# Mutations in a minibinder against an NlpC/P60 family protein

The target was an NlpC/P60 family protein from a Campylobacterales bacterium, possibly a single domain of it.

Target sequence: MPLASIFPNNPQILTKNIEYKAKTLLGKPYVWGATGPKCFDCSGFTQKVYRSVGINLPRVSRSQAKVGELVRFNELQKGDMVFFDTSHQNQGKVNHVGIYLEDGKFIHASSGNHKVVITSFDKKRFYKNRFLWGRRIIKTSFHSKLHTKLANIVNLKQFPKAIQTQEL

Starting minibinder: MSPLARYFFKQLERAIRELRRQGKFRLARRIDRKMQRDRRENERLAREGNETEDTIERRLERQLDQIVQIYEDNKEEAEREVARQNQ

Here is the predicted structure of the unmutated complex.
């Protein structure tokens, strides 16, 4: 089945589900080569989370770093993958991946912490200094952006009034 | 114009009508003036015939952001206008 037929065609719902699934895995152990259900490496963690919304990522972080739309640090949004070079050499080679949440925080299976954790770019400058780029797979359509912005301007929860009428 | 641009302006017209129904006449007028400028710009560029869907979408996103800024700059005045009408 196509991905759209399994899940709502609303990117904000898919992004929220990614965040929820990722957070259910907090504290699961880091094990190199693992893809779940009980332990993960960095790219196995992202695979598991994205599979929950019907998206099959490549197995290794360097391949995941080539999928989707390129995202710069200042453009990061919830659900974006974030890629790093955490090696001592720091030569711009992707070897680590996580999922951006909000407020300068991302979730990842960390070998240094031995588990899935949430890390802050502001408190852990190492990851900010080692960030290479992000990738966005779930893109908010213009129609969704338009609806959300206009609903806010007219102070309504939803911008087609037909939905509001049905709730009465 | 493209279908995406037509959809954008239809939804903007609906928003303007709702603002007027709420008594937010000054805000509605400011957004309507911006919308008319944006409509003329989109019509001119459509006649030139050199656009892609991506170019059109990026322009509409910029125009939407500018309309959001008009709202943010004027939302407190709009609430005061409504409050005066309810006295």
């Amino acid at each position: 089945m196509p991905l759209a037929s399994i899940f709502p065609n609303n990117p904000q719902i898919l992004t929220k589900n990614i965040e929820y699934k990722a957070k259910t895995l907090l504290g699961k152990p880091y094990v190199w080569g693992a893809t779940g259900p009980k332990c993960f490496d960095c790219s196995g963690f992202t695979q598991k989370v994205y599979r929950s919304v019907g998206i099959n990522l490549p197995r290794v972080s360097r391949s995941q770093a080539k999928v989707g739309e390129l995202v710069r640090f200042n453009e990061l949004q919830k659900g974006d993958m974030v890629f790093f070079d955490t090696s001592h050499q720091n030569q711009g080679k992707v070897n680590h991946v996580g999922i951006y949440l909000e407020d300068g925080k991302f979730i990842h299976a960390s070998s240094g912490n031995h588990k899935v954790v949430i890390t802050s770019f502001d408190k852990k400058r190492f990851y900010k200094n080692r960030f290479l780029w992000g990738r966005r797979i779930i893109k908010t359509s213009f129609h969704s952006k338009l609806h959300t912005k206009l609903a806010n301007i007219v102070n309504l929860k939803q911008f087609p009034k037909a939905i509001q009428t049905q709730e009465l | 114009m493209s279908p995406l641009a037509r959809y954008f302006f239809k939804q903007l017209e609906r928003a303007i009508r709702e603002l007027r129904r709420q008594g937010k006449f000054r805000l509605a007028r400011r957004i309507d003036r911006k919308m008319q400028r944006d409509r003329r710009e989109n019509e001119r560029l459509a006649r030139e015939g050199n656009e892609t869907e991506d170019t059109i979408e990026r322009r509409l996103e910029r125009q939407l952001d500018q309309i959001v800024q008009i709202y943010e700059d004027n939302k407190e005045e709009a609430e005061r206008e409504v409050a005066r009408q309810n006295q």

All structures and binding effects described here were predicted by computation, and none was measured experimentally.

## Step 1: R6Q, E18H and E79K

Together, R6Q, E18H and E79K raised computed binding. In the binder's first helix, R6 had lacked a stable partner, whereas Q6 hydrogen-bonded to target N56. E18 had rested against target V154, and H18 kept that contact while reaching target M1 and I6, a nonpolar patch that plausibly suited a ring better than a carboxylate. In the third helix, K79 met target I163 where E79 had made no lasting contact. No single mutation could be credited, and all three entered the parent sequence, the running best on which later steps were built.

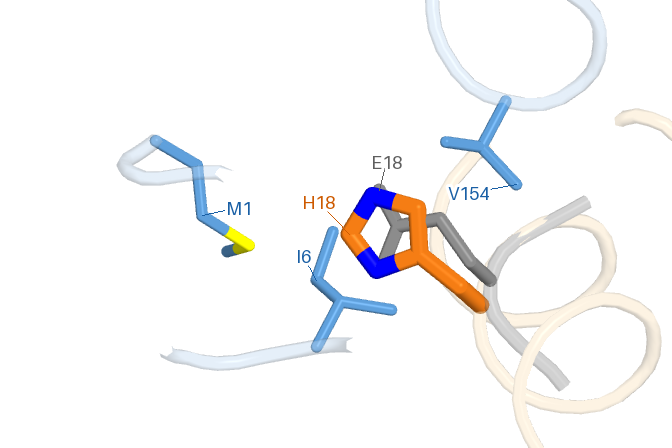
E18H beside target M1, I6 and V154, with the old binder laid onto the new pose, the old side chain gray, the new one orange and target residues blue. Dashes in these pictures mark polar contacts in a single prediction; some don't hold up in repeat predictions, and the text doesn't count them.

## Step 2: L60F and I67Y

With L60F and I67Y, both in the third helix, computed binding went down. F60 lay against target F142 as the leucine had, and Y67, like the isoleucine, only grazed target I153. The larger rings thus found no new partners, and binder A15 lost target L150. Salt bridges from binder E61 and D65 to target K145 and K149 appeared but did not compensate. The pair was dropped.

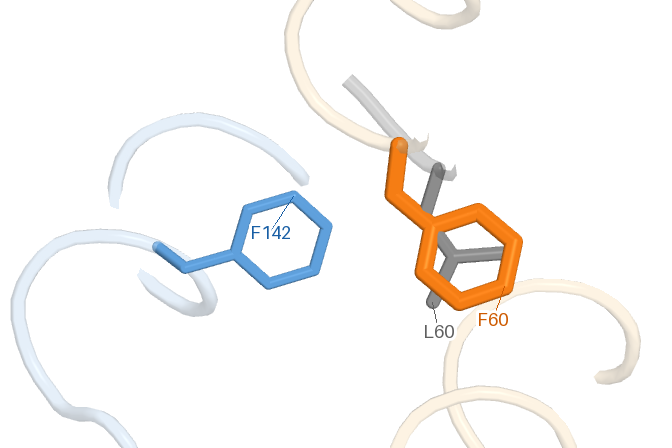
L60F beside target F142.

## Step 3: F25H, E53D and K79E

Computed binding held about level after F25H, E53D and K79E. H25, in the second helix, gave up a faint contact with target L168. D53, in the third, stayed against target G68 and added a hydrogen bond to the backbone of target E69. E79 lost target I163 and merely brushed target L156, while binder R14 and H18 lost some of their hold on the target's N-terminus. Gains and losses may have cancelled, or these positions mattered little. The parent sequence stayed unchanged.

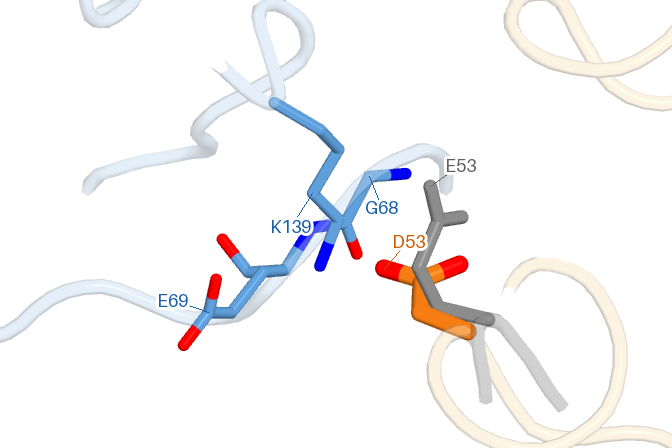
E53D with target G68, E69 and K139.

## Step 4: P3E and L64I

P3E and L64I lowered computed binding. P3, near the start of the first helix, had touched target V67, but the glutamate found no steady partner. L64 had lain across K145, L146 and K149 of a target helix, and the beta-branched isoleucine traded K145 for L150. Binder L4 also lost target K139, and R14 lost target F7 and P8. Either the missing proline contact or the altered shape at 64 could have been responsible, and neither mutation was kept.

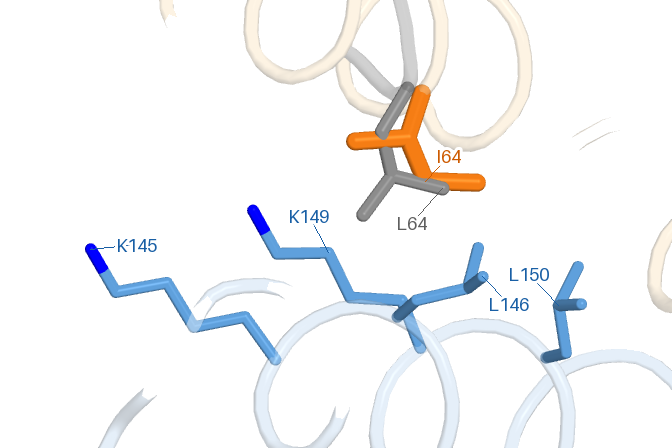
L64I among target K145, L146, K149 and L150.

## Step 5: F8I

F8I alone brought computed binding down. The isoleucine, in the first helix, still touched target L146, but the binder shifted, and its Y7 and Q11 both lost that leucine. New contacts, including a hydrogen bond from Y7 to the backbone of target N9, did not make up the difference. The phenylalanine's size and flat shape probably helped seat this helix, and F8 was retained.

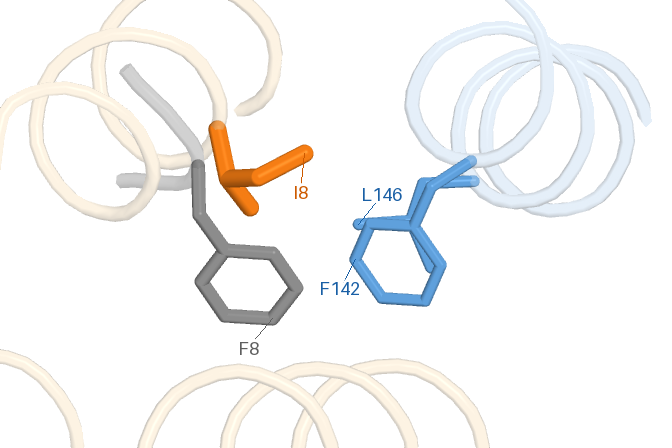
F8I next to target F142 and L146.

## Step 6: F8L, R14Q and D65H

Computed binding fell sharply with F8L, R14Q and D65H. No reliable bound arrangement emerged, so the new contacts could not be read. In the parent sequence, F8 had met target L146, R14 had lain along target F7 and P8, and D65 had sat at the edge of target K145. Losing the ring at 8 was a plausible contributor given step 5, but the shorter side chain at 14 or the loss of an acid near a lysine could also have hurt. All three were discarded.

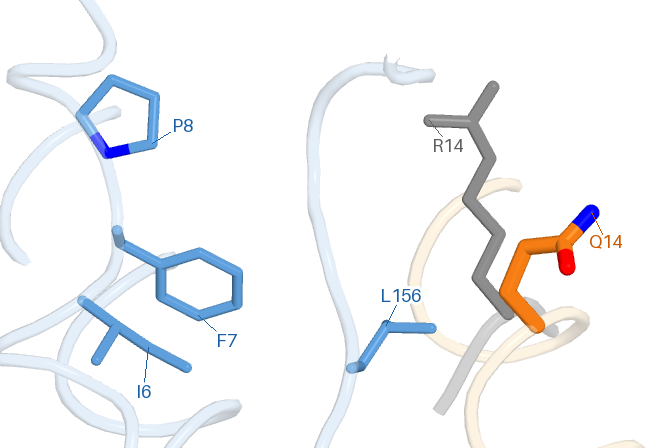
R14Q with target I6, F7, P8 and L156.

## Step 7: F8Y and E57R

The combination of F8Y and E57R sent computed binding down. Y8 kept target L146 and also touched target F142. R57, in the third helix, remained against F142 but lost the glutamate's salt bridge to target K139. Placing a positive charge near that lysine was a likely penalty, although a cost from the tyrosine's hydroxyl in nonpolar surroundings could not be excluded. The parent sequence kept F8 and E57.

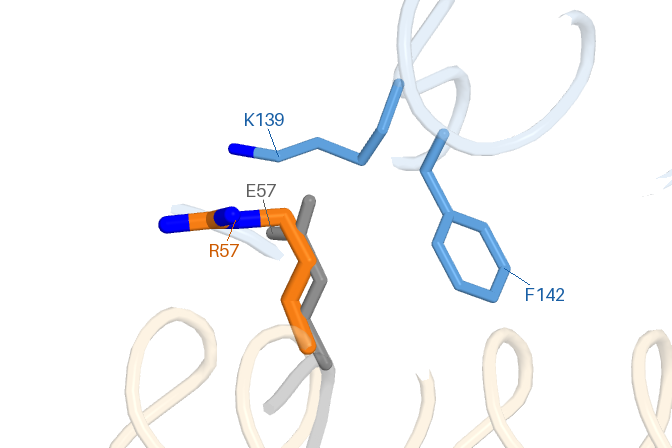
E57R near target K139 and F142.

## Step 8: E53P and V68L

Computed binding declined when E53P and V68L were introduced. Position 53 exchanged its contact with target G68 for one with E69, and L68 added target I153 to the valine's contact with K149. Binder E61 and D65 again formed salt bridges to the target's lysines. These contacts did not explain the decline, though proline may have disturbed the start of the third helix. Both mutations were set aside.

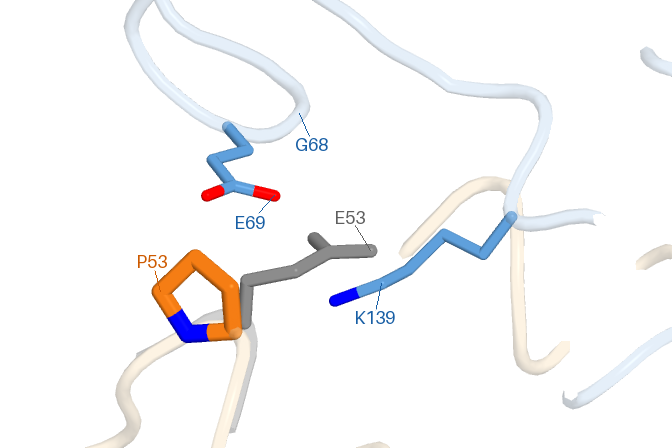
E53P with target G68, E69 and K139.

## Step 9: L64F

On its own, L64F reduced computed binding. The ring kept target L146 and K149, lost K145 and reached L150 and I153. Meanwhile, in the binder's first helix, A15 lost target L150 and L19 lost target V154. This suggested that extra bulk on the third helix came at the expense of the first helix's fit against the same stretch of target. Leucine stayed at 64.

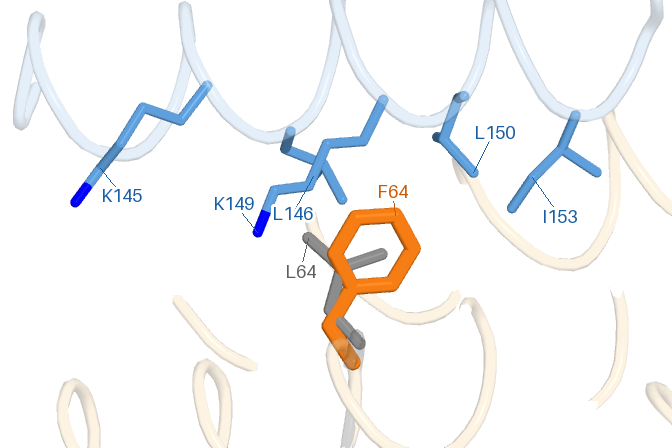
L64F among target K145, L146, K149, L150 and I153.

## Step 10: Q11A and F25H

Q11A with F25H left computed binding essentially unchanged. A11 preserved the glutamine's contact with target L146 and added target F7, while binder R14 and A15 lost F7. H25 again gave up the marginal contact with target L168. Neither the amide at 11 nor the phenylalanine at 25 appeared essential, but the pair was not carried forward.

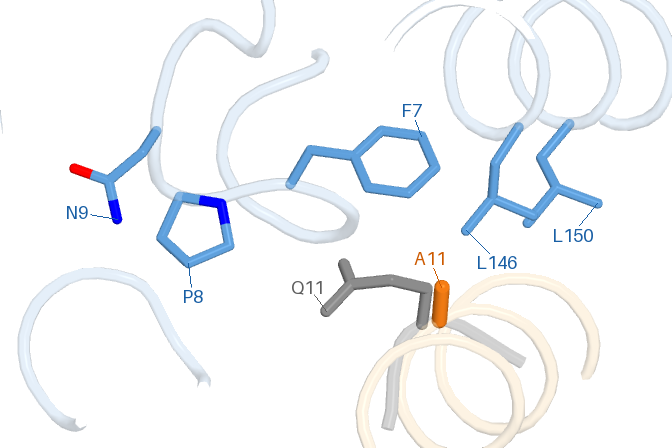
Q11A with target F7, P8, N9, L146 and L150.

## Step 11: R21K and D54N

Computed binding went up with R21K and D54N. Neither position, 21 in the first helix or 54 in the third, held a stable contact with the target before or after, so the contacts offered no explanation. An indirect effect through charge or helix conformation was possible. Both mutations joined the parent sequence.

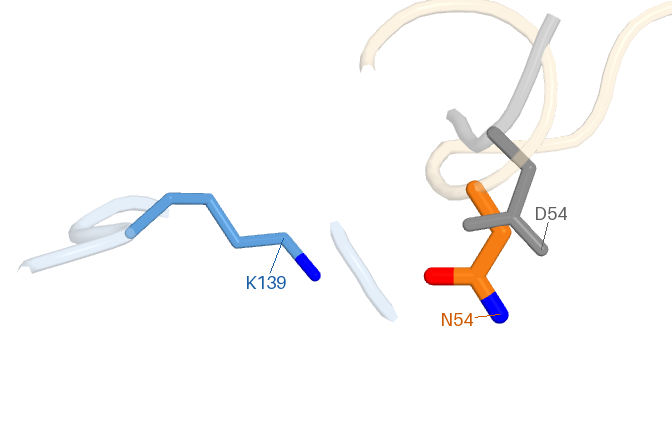
D54N shown with target K139.

## Step 12: L12F, R14E and L60Y

L12F, R14E and L60Y produced a steep drop in computed binding. The complex could not be modelled with confidence. Beforehand, L12 had contacted target L150, L60 had contacted target F142, and R14 had lightly touched target I6 and F7. Two aromatic rings in place of leucines may have crowded the interface, but their effect could not be separated from the charge reversal at 14. None was adopted.

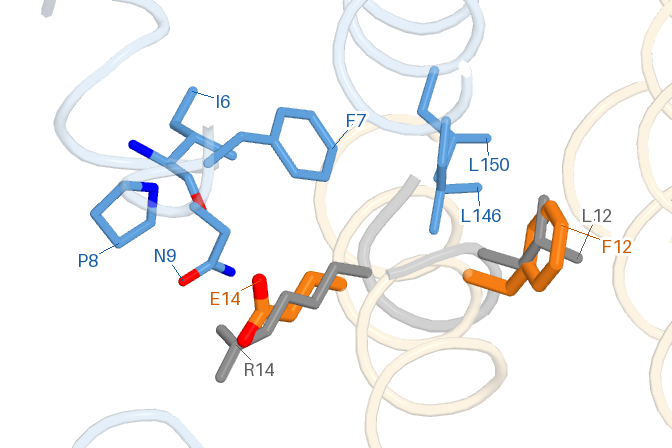
R14E and L12F with target I6, F7, P8, N9, L146 and L150.

## Step 13: Y7F, Q11L and A78Q

There was little change in computed binding after Y7F, Q11L and A78Q. Binder Y7 had touched target G54, I55, H143 and L146 and hydrogen-bonded to H147. The phenylalanine lost that bond and the G54 and I55 contacts, but stayed against H143, L146 and H147. L11 extended from target L146 to target F7 and H147, while position 78 remained out of contact. The binder moved, its L12 leaving target L150 and its K24 and Y71 leaving target L156. Added nonpolar contact at 11 may have offset these losses, and the parent sequence stood.

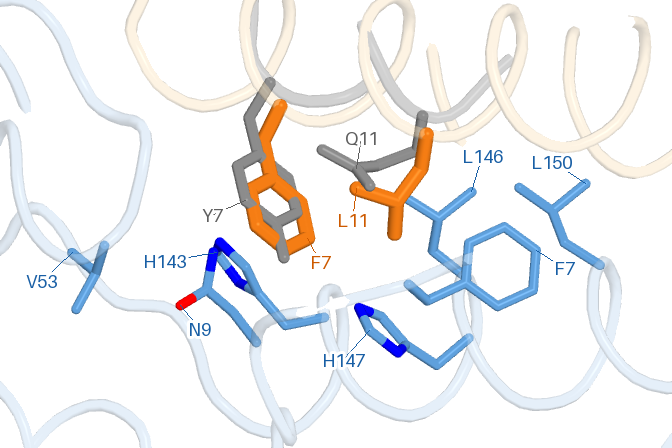
Binder mutations Y7F and Q11L with target F7, N9, V53, H143, L146, H147 and L150.

## Step 14: F8Y and A15R

Under F8Y and A15R, computed binding went down by a large margin. Y8 touched target F142 and L146, as F8 had in this parent sequence. R15 kept the alanine's partners, target F7 and L150, and reached target V154. The binder was displaced, with K24 and Y71 losing target L156 and L64 losing target K145. A long, charged side chain probably fitted poorly among the nonpolar residues around position 15, although F8Y, also present in the decline at step 7, may have shared the blame. The mutations were rejected.

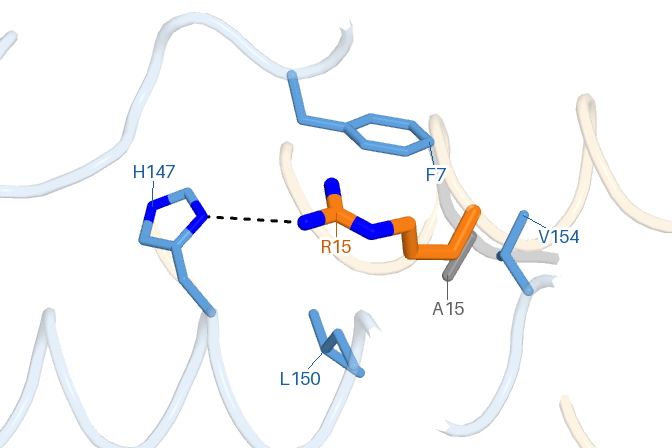
A15R among target F7, H147, L150 and V154.

## Step 15: K24Y

The single mutation K24Y increased computed binding. In the loop after the binder's first helix, K24 had rested against target L156, and the tyrosine kept this contact while adding a hydrogen bond to that residue's backbone. A ring with a hydroxyl plausibly suited a site offering both a nonpolar side chain and an available backbone group. The gain came despite a shift that broke hydrogen bonds from binder Y7 to target H147 and from binder Q22 to the backbone of target V154. Y24 became part of the parent sequence.

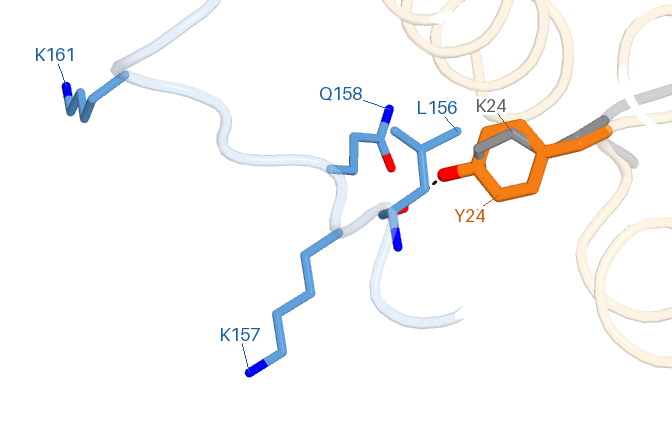
K24Y with target L156, K157, Q158 and K161.

## Step 16: Q11N, E53D and T55Q

Q11N, E53D and T55Q made no appreciable difference to computed binding. The shorter N11 left target L146 for target F7. D53 kept target G68, added E69 and formed a salt bridge with target K139, while binder D65 lost its bridge to target K145. Position 55, in the third helix, had no steady partner with either residue. The exchanges seemed to balance, and none was kept.

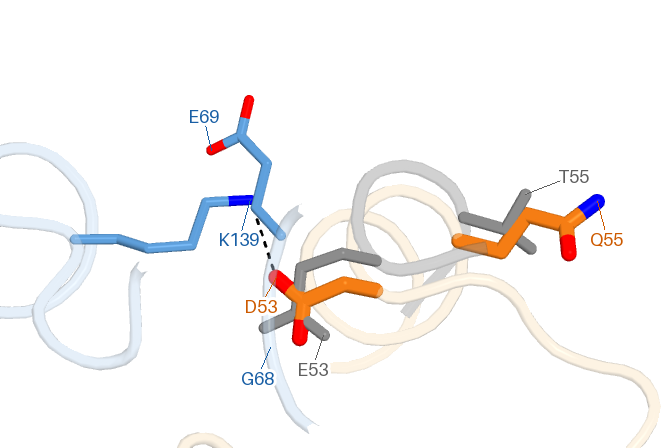
E53D and T55Q with target G68, E69 and K139.

## The resulting design and the target's preferences

The best design was the one from step 15, carrying R6Q, E18H, R21K, K24Y, D54N and E79K. Its computed binding was far above that of the starting minibinder, and its interface was predicted with confidence.

Final sequence: MSPLAQYFFKQLERAIRHLRKQGYFRLARRIDRKMQRDRRENERLAREGNETENTIERRLERQLDQIVQIYEDNKEEAKREVARQNQ

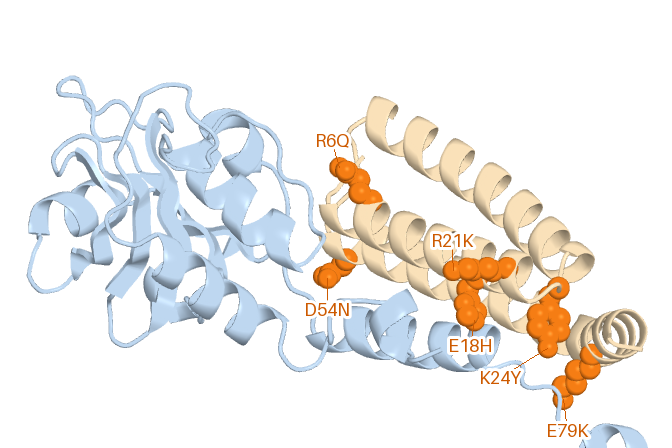
The whole final complex, with the target pale blue, the binder pale orange and side chains that differ from the start as orange spheres.

The predictions favored a close nonpolar fit along the target helix bearing F142, L146, L150 and I153, supplied by binder L4, Y7, F8, L12, A15, L19, L60, L64 and Y71. Single mutations supported phenylalanine over isoleucine at 8 and leucine over phenylalanine at 64. Combined mutations suggested, less firmly, keeping alanine at 15 and leucines at 12 and 60.

Around this core, the clearest predicted gain came from tyrosine at 24, against target L156 and its backbone. Binder R14 and H18 covered the target's N-terminus, and the acidic E57 and D65 paired with target K139 and K145, though none of these four was tested alone. Position 11 accepted several side chains, and F25H and E53D appeared tolerable.

The predictions argued against extra bulk in the core and against replacing F8. More tentatively, they disfavored positive charge at 15 or 57, proline at 53, and replacing R14 with glutamine or glutamate. New salt bridges or a wider reach did not ensure higher computed binding, particularly when they came with the loss of existing nonpolar contacts.